Notebook on a 64-residue minibinder for a bacterial dehydratase

The target is a putative pterin-4-alpha-carbinolamine dehydratase from Actinomycetota; the sequence may be one domain of it.

Target sequence: MTGDAHEADETAPTSREDLDAAGLHDWAVQAGMLRTRLATGDFATGLRLVNRIGAAAEAAGHHPDVDLRYPHVDIGLISHDAGKLTARDTSLAREVSAIAAEEGIGAAPPED

Starting binder design: MSFVEKLEGPLATDENGNETAWAEAIKDEDGNMSMRVHDSSDSDSDFAKNFFRFLRRVKRFFGL

Computed backbone of the complex, before any changes:
Amino acid sequence: MTGDAHEADETAPTSREDLDAAGLHDWAVQAGMLRTRLATGDFATGLRLVNRIGAAAEAAGHHPDVDLRYPHVDIGLISHDAGKLTARDTSLAREVSAIAAEEGIGAAPPED
Amino acid sequence: MSFVEKLEGPLATDENGNETAWAEAIKDEDGNMSMRVHDSSDSDSDFAKNFFRFLRRVKRFFGL
């Protein structure tokens, strides 16, 4: 009896505990979006990470919001077609975190 | 005299031609660079192709 809830995984985690259980320690829900801040240090590094993140988004068929600045990149995820966070958001979020880790870039939720 | 330099890149449109995703890159009066990408819907009308093309424009625009 596991197919409907897990298959849909439509209701994404909204609490710190849920995000941690989903492997999203570096993310938080802010203004209805799943968000992280990548501490890239300069614009060129951020642009390189955004390129890699874009490739992951293409493979997933899902697109993030991106805000690239000289000290960091903010990534935001939401499923607009569903009007809420879904498994597509949390799955891509984990890929983004993995990319940052591979590049040695710290990631944490943006300050509110 | 100072000014803002700006690139804009539509990334996706719906079937009526309305933009559903867009990007911009700005160099402000102090020389600070920024880029923003926004997707207002999950419609995918060549989003990835336009996105990577825009990133190449940004790199050229900022001399990176």

Every structure and outcome below was computed, not measured, and any of the predicted effects on binding may be mistaken.

The first step tried F47R/L55Y/V58A, three replacements on the binder's helix. Together they are expected to reduce affinity sharply, so the starting design stayed the working design. In it, Phe47 lay against target His63, Leu55 against Val50 and Asn51, and Val58 against Phe43 and Leu47. The variant gave no reliable placement, so its new contacts cannot be read. The likely trouble is that a charge at 47 and a smaller side chain at 58 both weaken a greasy contact face.

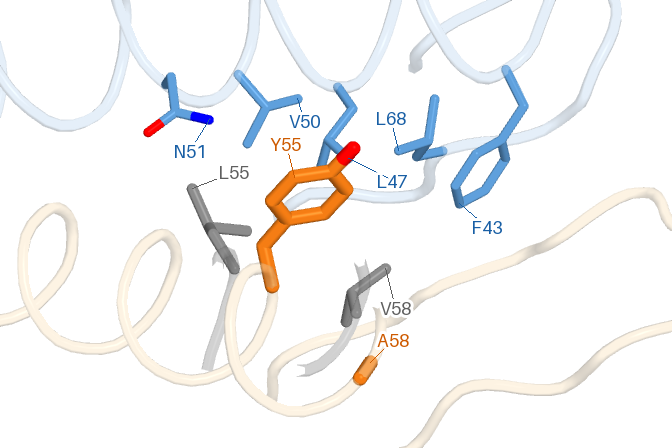
L55Y and V58A on the binder, with the variant laid onto the earlier design's pose; old side chains are gray, new ones orange, and target residues, including Phe43, Leu47 and Val50, blue. Throughout, dashed lines are the polar contacts of just the one model drawn; only those that persist from model to model count as bonds in the text.

Step two combined V37M, on the binder's third strand, with K59L, on the helix. The modelled interface deteriorated, and neither replacement was kept. Met37 still paired backbone to backbone with target Val66 and touched its side chain, as Val37 had. Leu59 gained a contact with Leu47 that Lys59 had hardly made. Elsewhere, binder Met35 and Val58 lost Phe43, and Leu55 lost Val50. Perhaps the bulkier side chains disturbed their neighbours, costing more than the new contact returned.

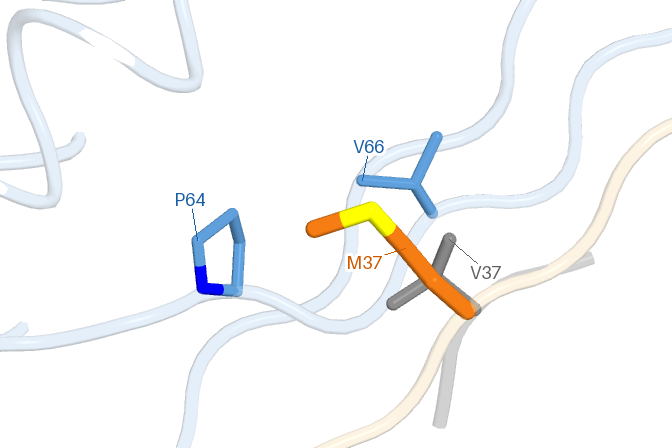
V37M on the binder, beside target Pro64 and Val66.

Next came M33R/D39V, both on the third strand. This variant was superior by the score and became the working design. Arg33 still rested against target Phe43, as Met33 had. Val39 gave up the aspartate's hydrogen bond to His63 but kept the contact with that histidine and the backbone hydrogen bonds to Asp65 and His80. Met35 lost its touch on Phe43. One plausible gain is the removal of a negative charge next to target Asp65, though the two replacements were not separated.

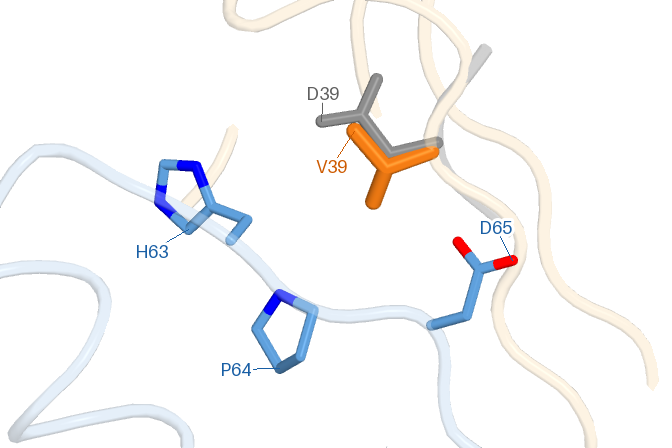
D39V on the binder, beside target His63, Pro64 and Asp65.

The fourth step put larger aromatics on the helix, F51W/K59Y. By the score it was inferior to the working design, which was left unchanged. Trp51 held the same neighbours as Phe51, target Val50 and Gly54, and Tyr59 made a firmer contact with Leu47 than Lys59 had. Yet Phe52 lost Asn51 and Gly54, and Leu55 lost Val50. The added bulk may have pushed the surrounding side chains out of place.

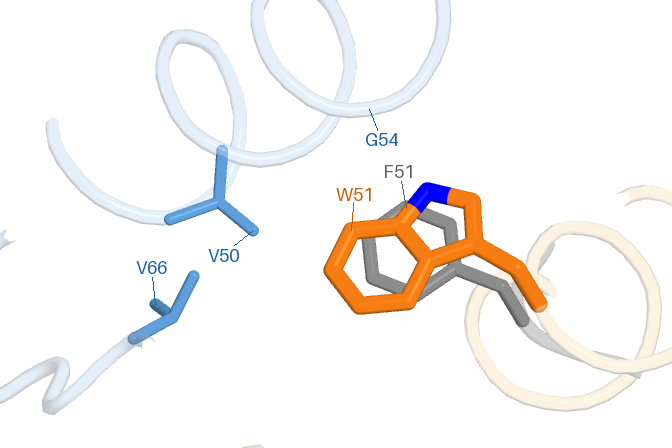
F51W on the binder, beside target Val50, Gly54 and Val66.

S34W, on the third strand, was then paired with F62M, near the end of the helix. Affinity is expected to fall heavily, and the pair was dropped. Trp34 stayed against target Arg69, where Ser34 had been, but Met62 no longer held Phe43 as Phe62 had. Arg33 lost Phe43 too, while Leu55 gained Leu47. The loss of an aromatic partner for Phe43 may be part of the cause.

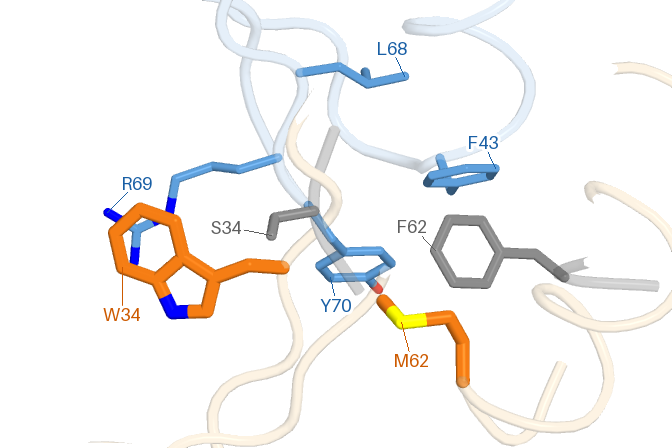
S34W and F62M on the binder, with target Phe43, Leu68, Arg69 and Tyr70.

The sixth step, R33L/F62Q, returned to the residues around Phe43. The modelled interface deteriorated again, and the working design kept Arg33 and Phe62. Both new side chains still touched target Phe43, but Leu64, in the binder's closing loop, lost Phe43 and Ala44. Polar glutamine is probably a poorer partner for this greasy patch than phenylalanine.

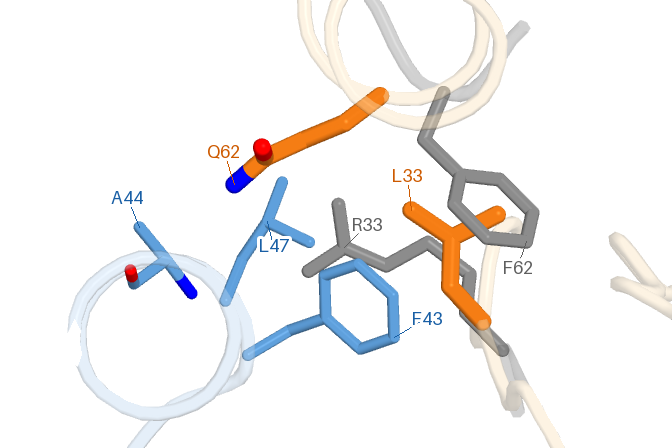
R33L and F62Q on the binder, beside target Phe43, Ala44 and Leu47.

Step seven changed two strand residues and one in the following loop: S34F/R36Y/D42T. The variant was far inferior by the score, and none of it was carried forward. Ser34 had rested on target Arg69. Arg36 had lain along Asp67, though near the like-charged Arg69, and the side chain of Asp42 had hydrogen-bonded to His62 and to the backbone of His63. No dependable pose came back to show what replaced these contacts. Losing the positive charge beside Asp67 may have hurt.

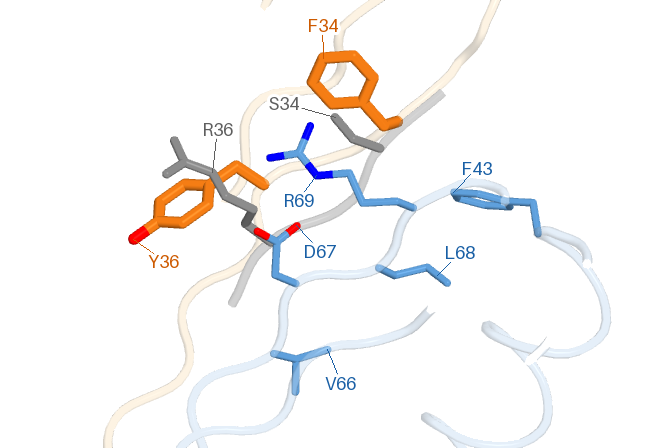
S34F and R36Y on the binder, with the variant laid onto the earlier design's pose beside target Asp67, Leu68 and Arg69.

M35V/S40N/V58T followed, touching strand, loop and helix. A steep drop in affinity is expected, and all three were discarded. Met35 had lain on target Leu68 while pairing with its backbone, Val58 had covered Phe43 and Leu47, and Ser40 had only grazed His80. The variant's placement was too uncertain to show new contacts. Less greasy surface at 35 and 58 is a reasonable suspect.

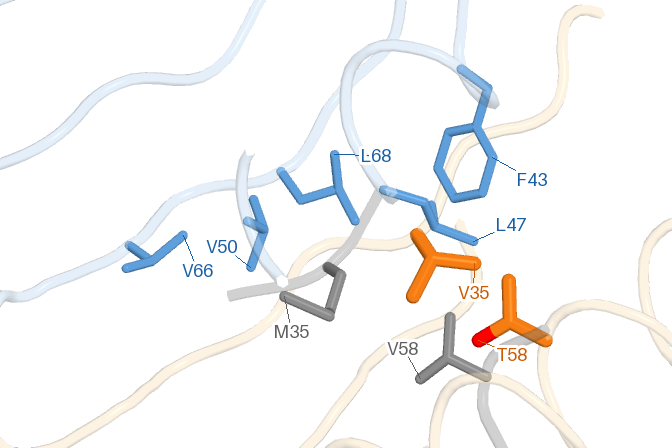
M35V and V58T on the binder, beside target Phe43, Leu47, Val50 and Leu68.

In the ninth step, R36K on the strand was joined by F52G on the helix. The score was worse, and the working design stood. Lys36 reproduced the arginine's surroundings: against target Asp67, near the positive charge of Arg69. Gly52 lost everything Phe52 had covered, namely Asn51, Gly54 and Ala55, and Leu55 lost Val50. Since glycine has no side chain to cover that surface, position 52 looks the likelier source of the harm.

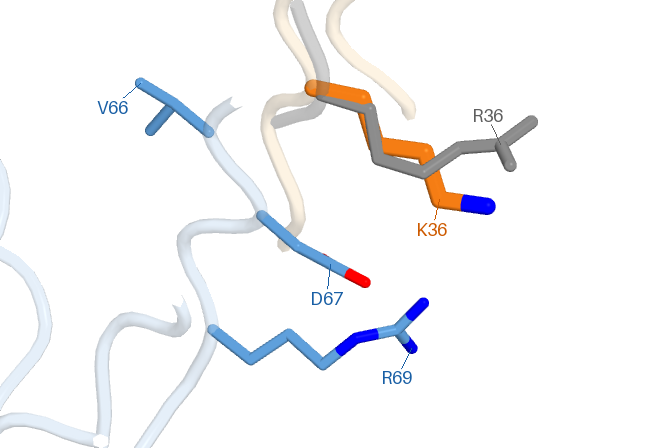
R36K on the binder, beside target Val66, Asp67 and Arg69.

Step ten tested F47I/A48G, neighbours on the helix. The predicted affinity was practically unchanged, and the pair was not adopted. Ile47 still covered target His63. Gly48 exchanged the alanine's side-chain contact with Glu58 for a backbone hydrogen bond to it. Phe52 lost Asn51 and Leu55 lost Val50, so the new hydrogen bond may have offset those losses.

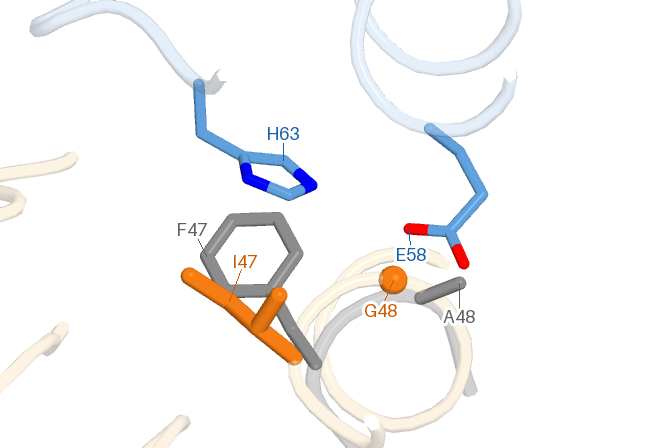
F47I and A48G on the binder, beside target Glu58 and His63.

Two helix phenylalanines were replaced together in the eleventh step, F47A/F51N. A large loss of affinity is expected, so both phenylalanines remained. Phe47 had sat on target His63, and Phe51 on Val50 and Gly54. The modelling settled on no trustworthy arrangement for the variant. Removing two large greasy side chains at once, one of them for a polar residue, probably left too little to hold this face.

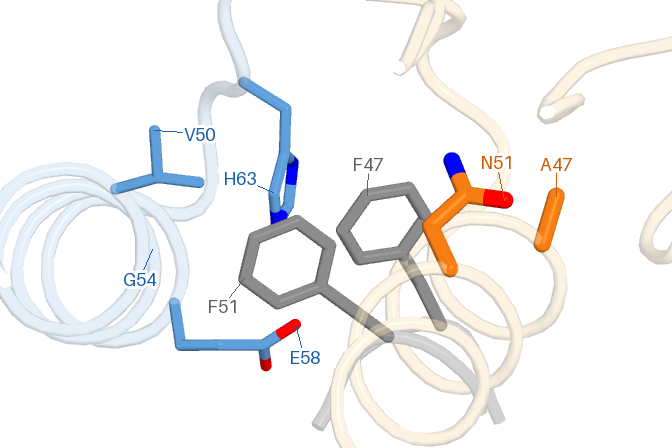
F47A and F51N on the binder, beside target Val50, Gly54, Glu58 and His63.

S34Y/V39Y brought two tyrosines to the third strand. The modelled interface deteriorated badly, and Ser34 and Val39 were retained. Tyr34 kept the contact with target Arg69. Tyr39 touched His63 and Pro64, but the backbone hydrogen bonds that Val39 had made to Asp65 and His80 were gone. Tyrosine may simply be too large at 39 for the strand to keep that pairing.

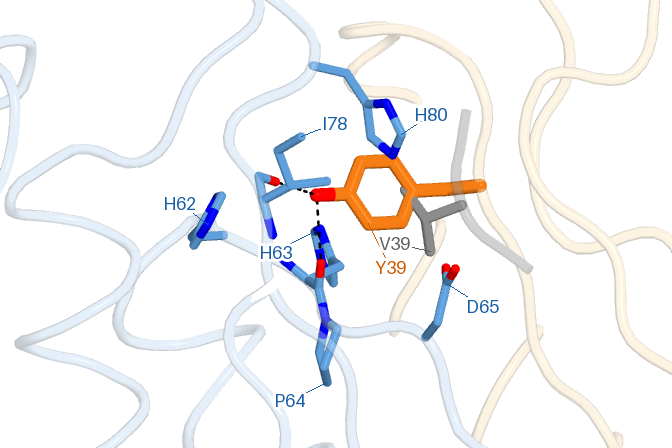
V39Y on the binder, with target His63, Pro64, Asp65 and His80.

Step thirteen joined E24V, on the second strand, to V37I on the third and L55M on the helix. The combination is expected to enhance affinity, and all three replacements entered the working design. Position 24 had no steady contact with the target before or after. Ile37 preserved the backbone pairing and side-chain contact with Val66. Met55 held Val50 and Asn51, as Leu55 had, and added Leu47. Phe51 gained Asn51, while Phe52 lost Gly54. The longer, flexible methionine may explain the wider reach at 55, but the trial does not show which replacement mattered.

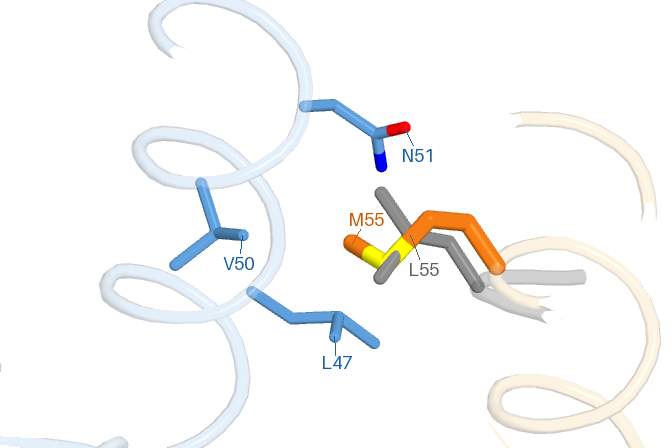
L55M on the binder, beside target Leu47, Val50 and Asn51.

The next variant was M35N/K59W/L64E. It was far inferior by the score, and the working design was unaltered. Met35 had covered target Leu68 and paired with its backbone, Lys59 had made only a faint contact with Leu47, and Leu64 had rested on Phe43 and Ala44. No pose was firm enough to reveal the new contacts. Polar or charged groups at 35 and 64 probably suit these greasy neighbours poorly.

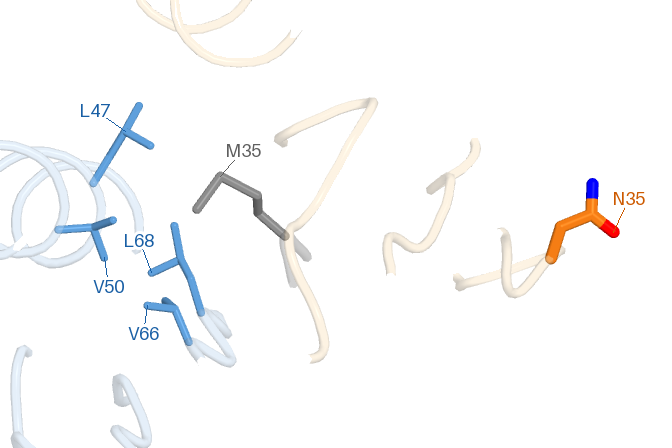
M35N on the binder, with the variant laid onto the earlier design's pose beside target Leu47, Val50, Val66 and Leu68.

Step fifteen was G9M/N16D/V39T. It made no real difference to the score, and Val39 stayed, along with Gly9 and Asn16. Positions 9 and 16 lay away from the target throughout. Thr39 kept the backbone hydrogen bonds to target Asp65 and His80 and added side-chain ones, but gave up the contact with His63. Asp42 also moved from His62 and His63 towards Ser79 and His80. These exchanges may roughly balance.

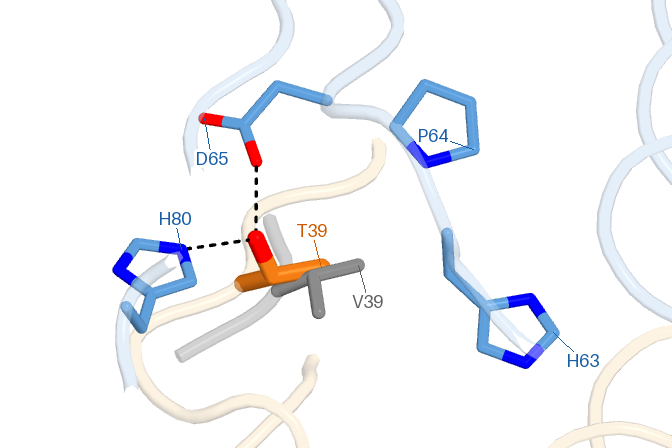
V39T on the binder, beside target His63, Pro64, Asp65 and His80.

Positions 47 and 51 were then changed together again, as F47Q/F51M. The predicted loss was large, and neither was accepted. Phe47 had covered target His63, and Phe51 had covered Val50, Asn51 and Gly54. The variant's pose was too unsure to compare. Both replacements remove an aromatic ring, which may be what this surface misses.

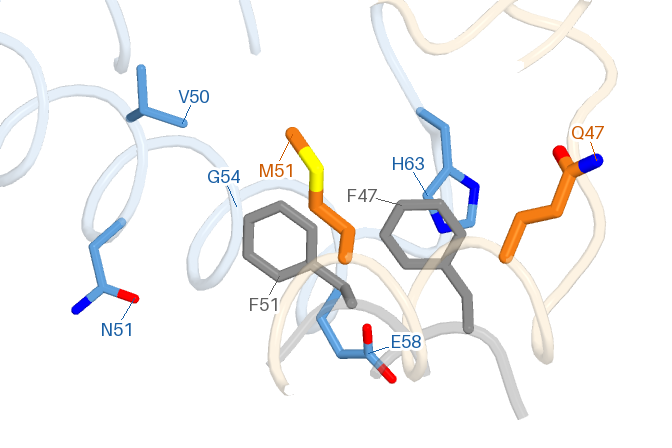
F47Q and F51M on the binder, beside target Val50, Asn51, Gly54 and His63.

Step seventeen altered the loop after the third strand with S40Y/D44N. The modelled interface improved, and both replacements were carried forward. Tyr40 brushed target His80 as lightly as Ser40 had. Asp44 had made no steady contact in the working design, whereas Asn44 hydrogen-bonded to His63 and lay against it. Asp42 gained Ser79 and His80 but lost His62, and His38 lost its hydrogen bond to Asp65. Asparagine offers hydrogen bonding without a negative charge, which may suit this acidic edge, though the pair was tested only together.

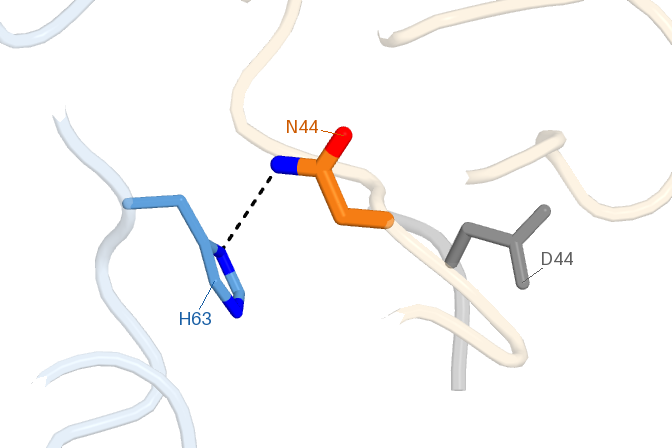
D44N on the binder, beside target His63.

The best design overall is therefore the one from step seventeen, carrying M33R/D39V, E24V/V37I/L55M and S40Y/D44N. Its predicted affinity is far better than that of the starting design.

Final binder design: MSFVEKLEGPLATDENGNETAWAVAIKDEDGNRSMRIHVYSDSNSDFAKNFFRFMRRVKRFFGL

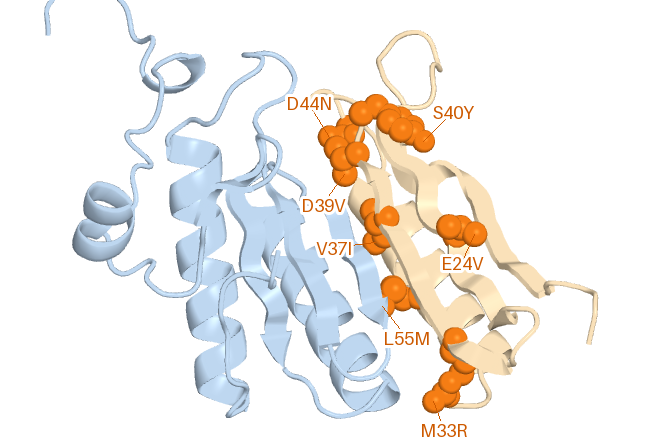
The whole final complex, with the target pale blue, the binder pale orange, and the side chains that differ from the start shown as orange spheres.

What the predictions favor is a greasy helix beside a well-paired strand. On the helix, large hydrophobic side chains at 47, 51, 52, 55, 58 and 62 cover the target from Phe43 to His63. Phenylalanine held its place at 51, 52 and 62; isoleucine was tolerated at 47, and methionine came in at 55 with a favorable set. Small or polar replacements along this face always came with a loss, except A48G, which sat in a neutral pair. Extra bulk did not help either: every larger side chain tried at 34, and every hydrophobic one at 59, belonged to a losing set.

On the strand, methionine at 35 and isoleucine at 37 suit Leu68 and Val66, and a small uncharged residue at 39 keeps the backbone bonds to Asp65 and His80, where tyrosine lost them. Arginine at 36 faces Asp67, and asparagine at 44 reaches His63. Most replacements were tested in company, so these preferences describe sets more surely than single residues.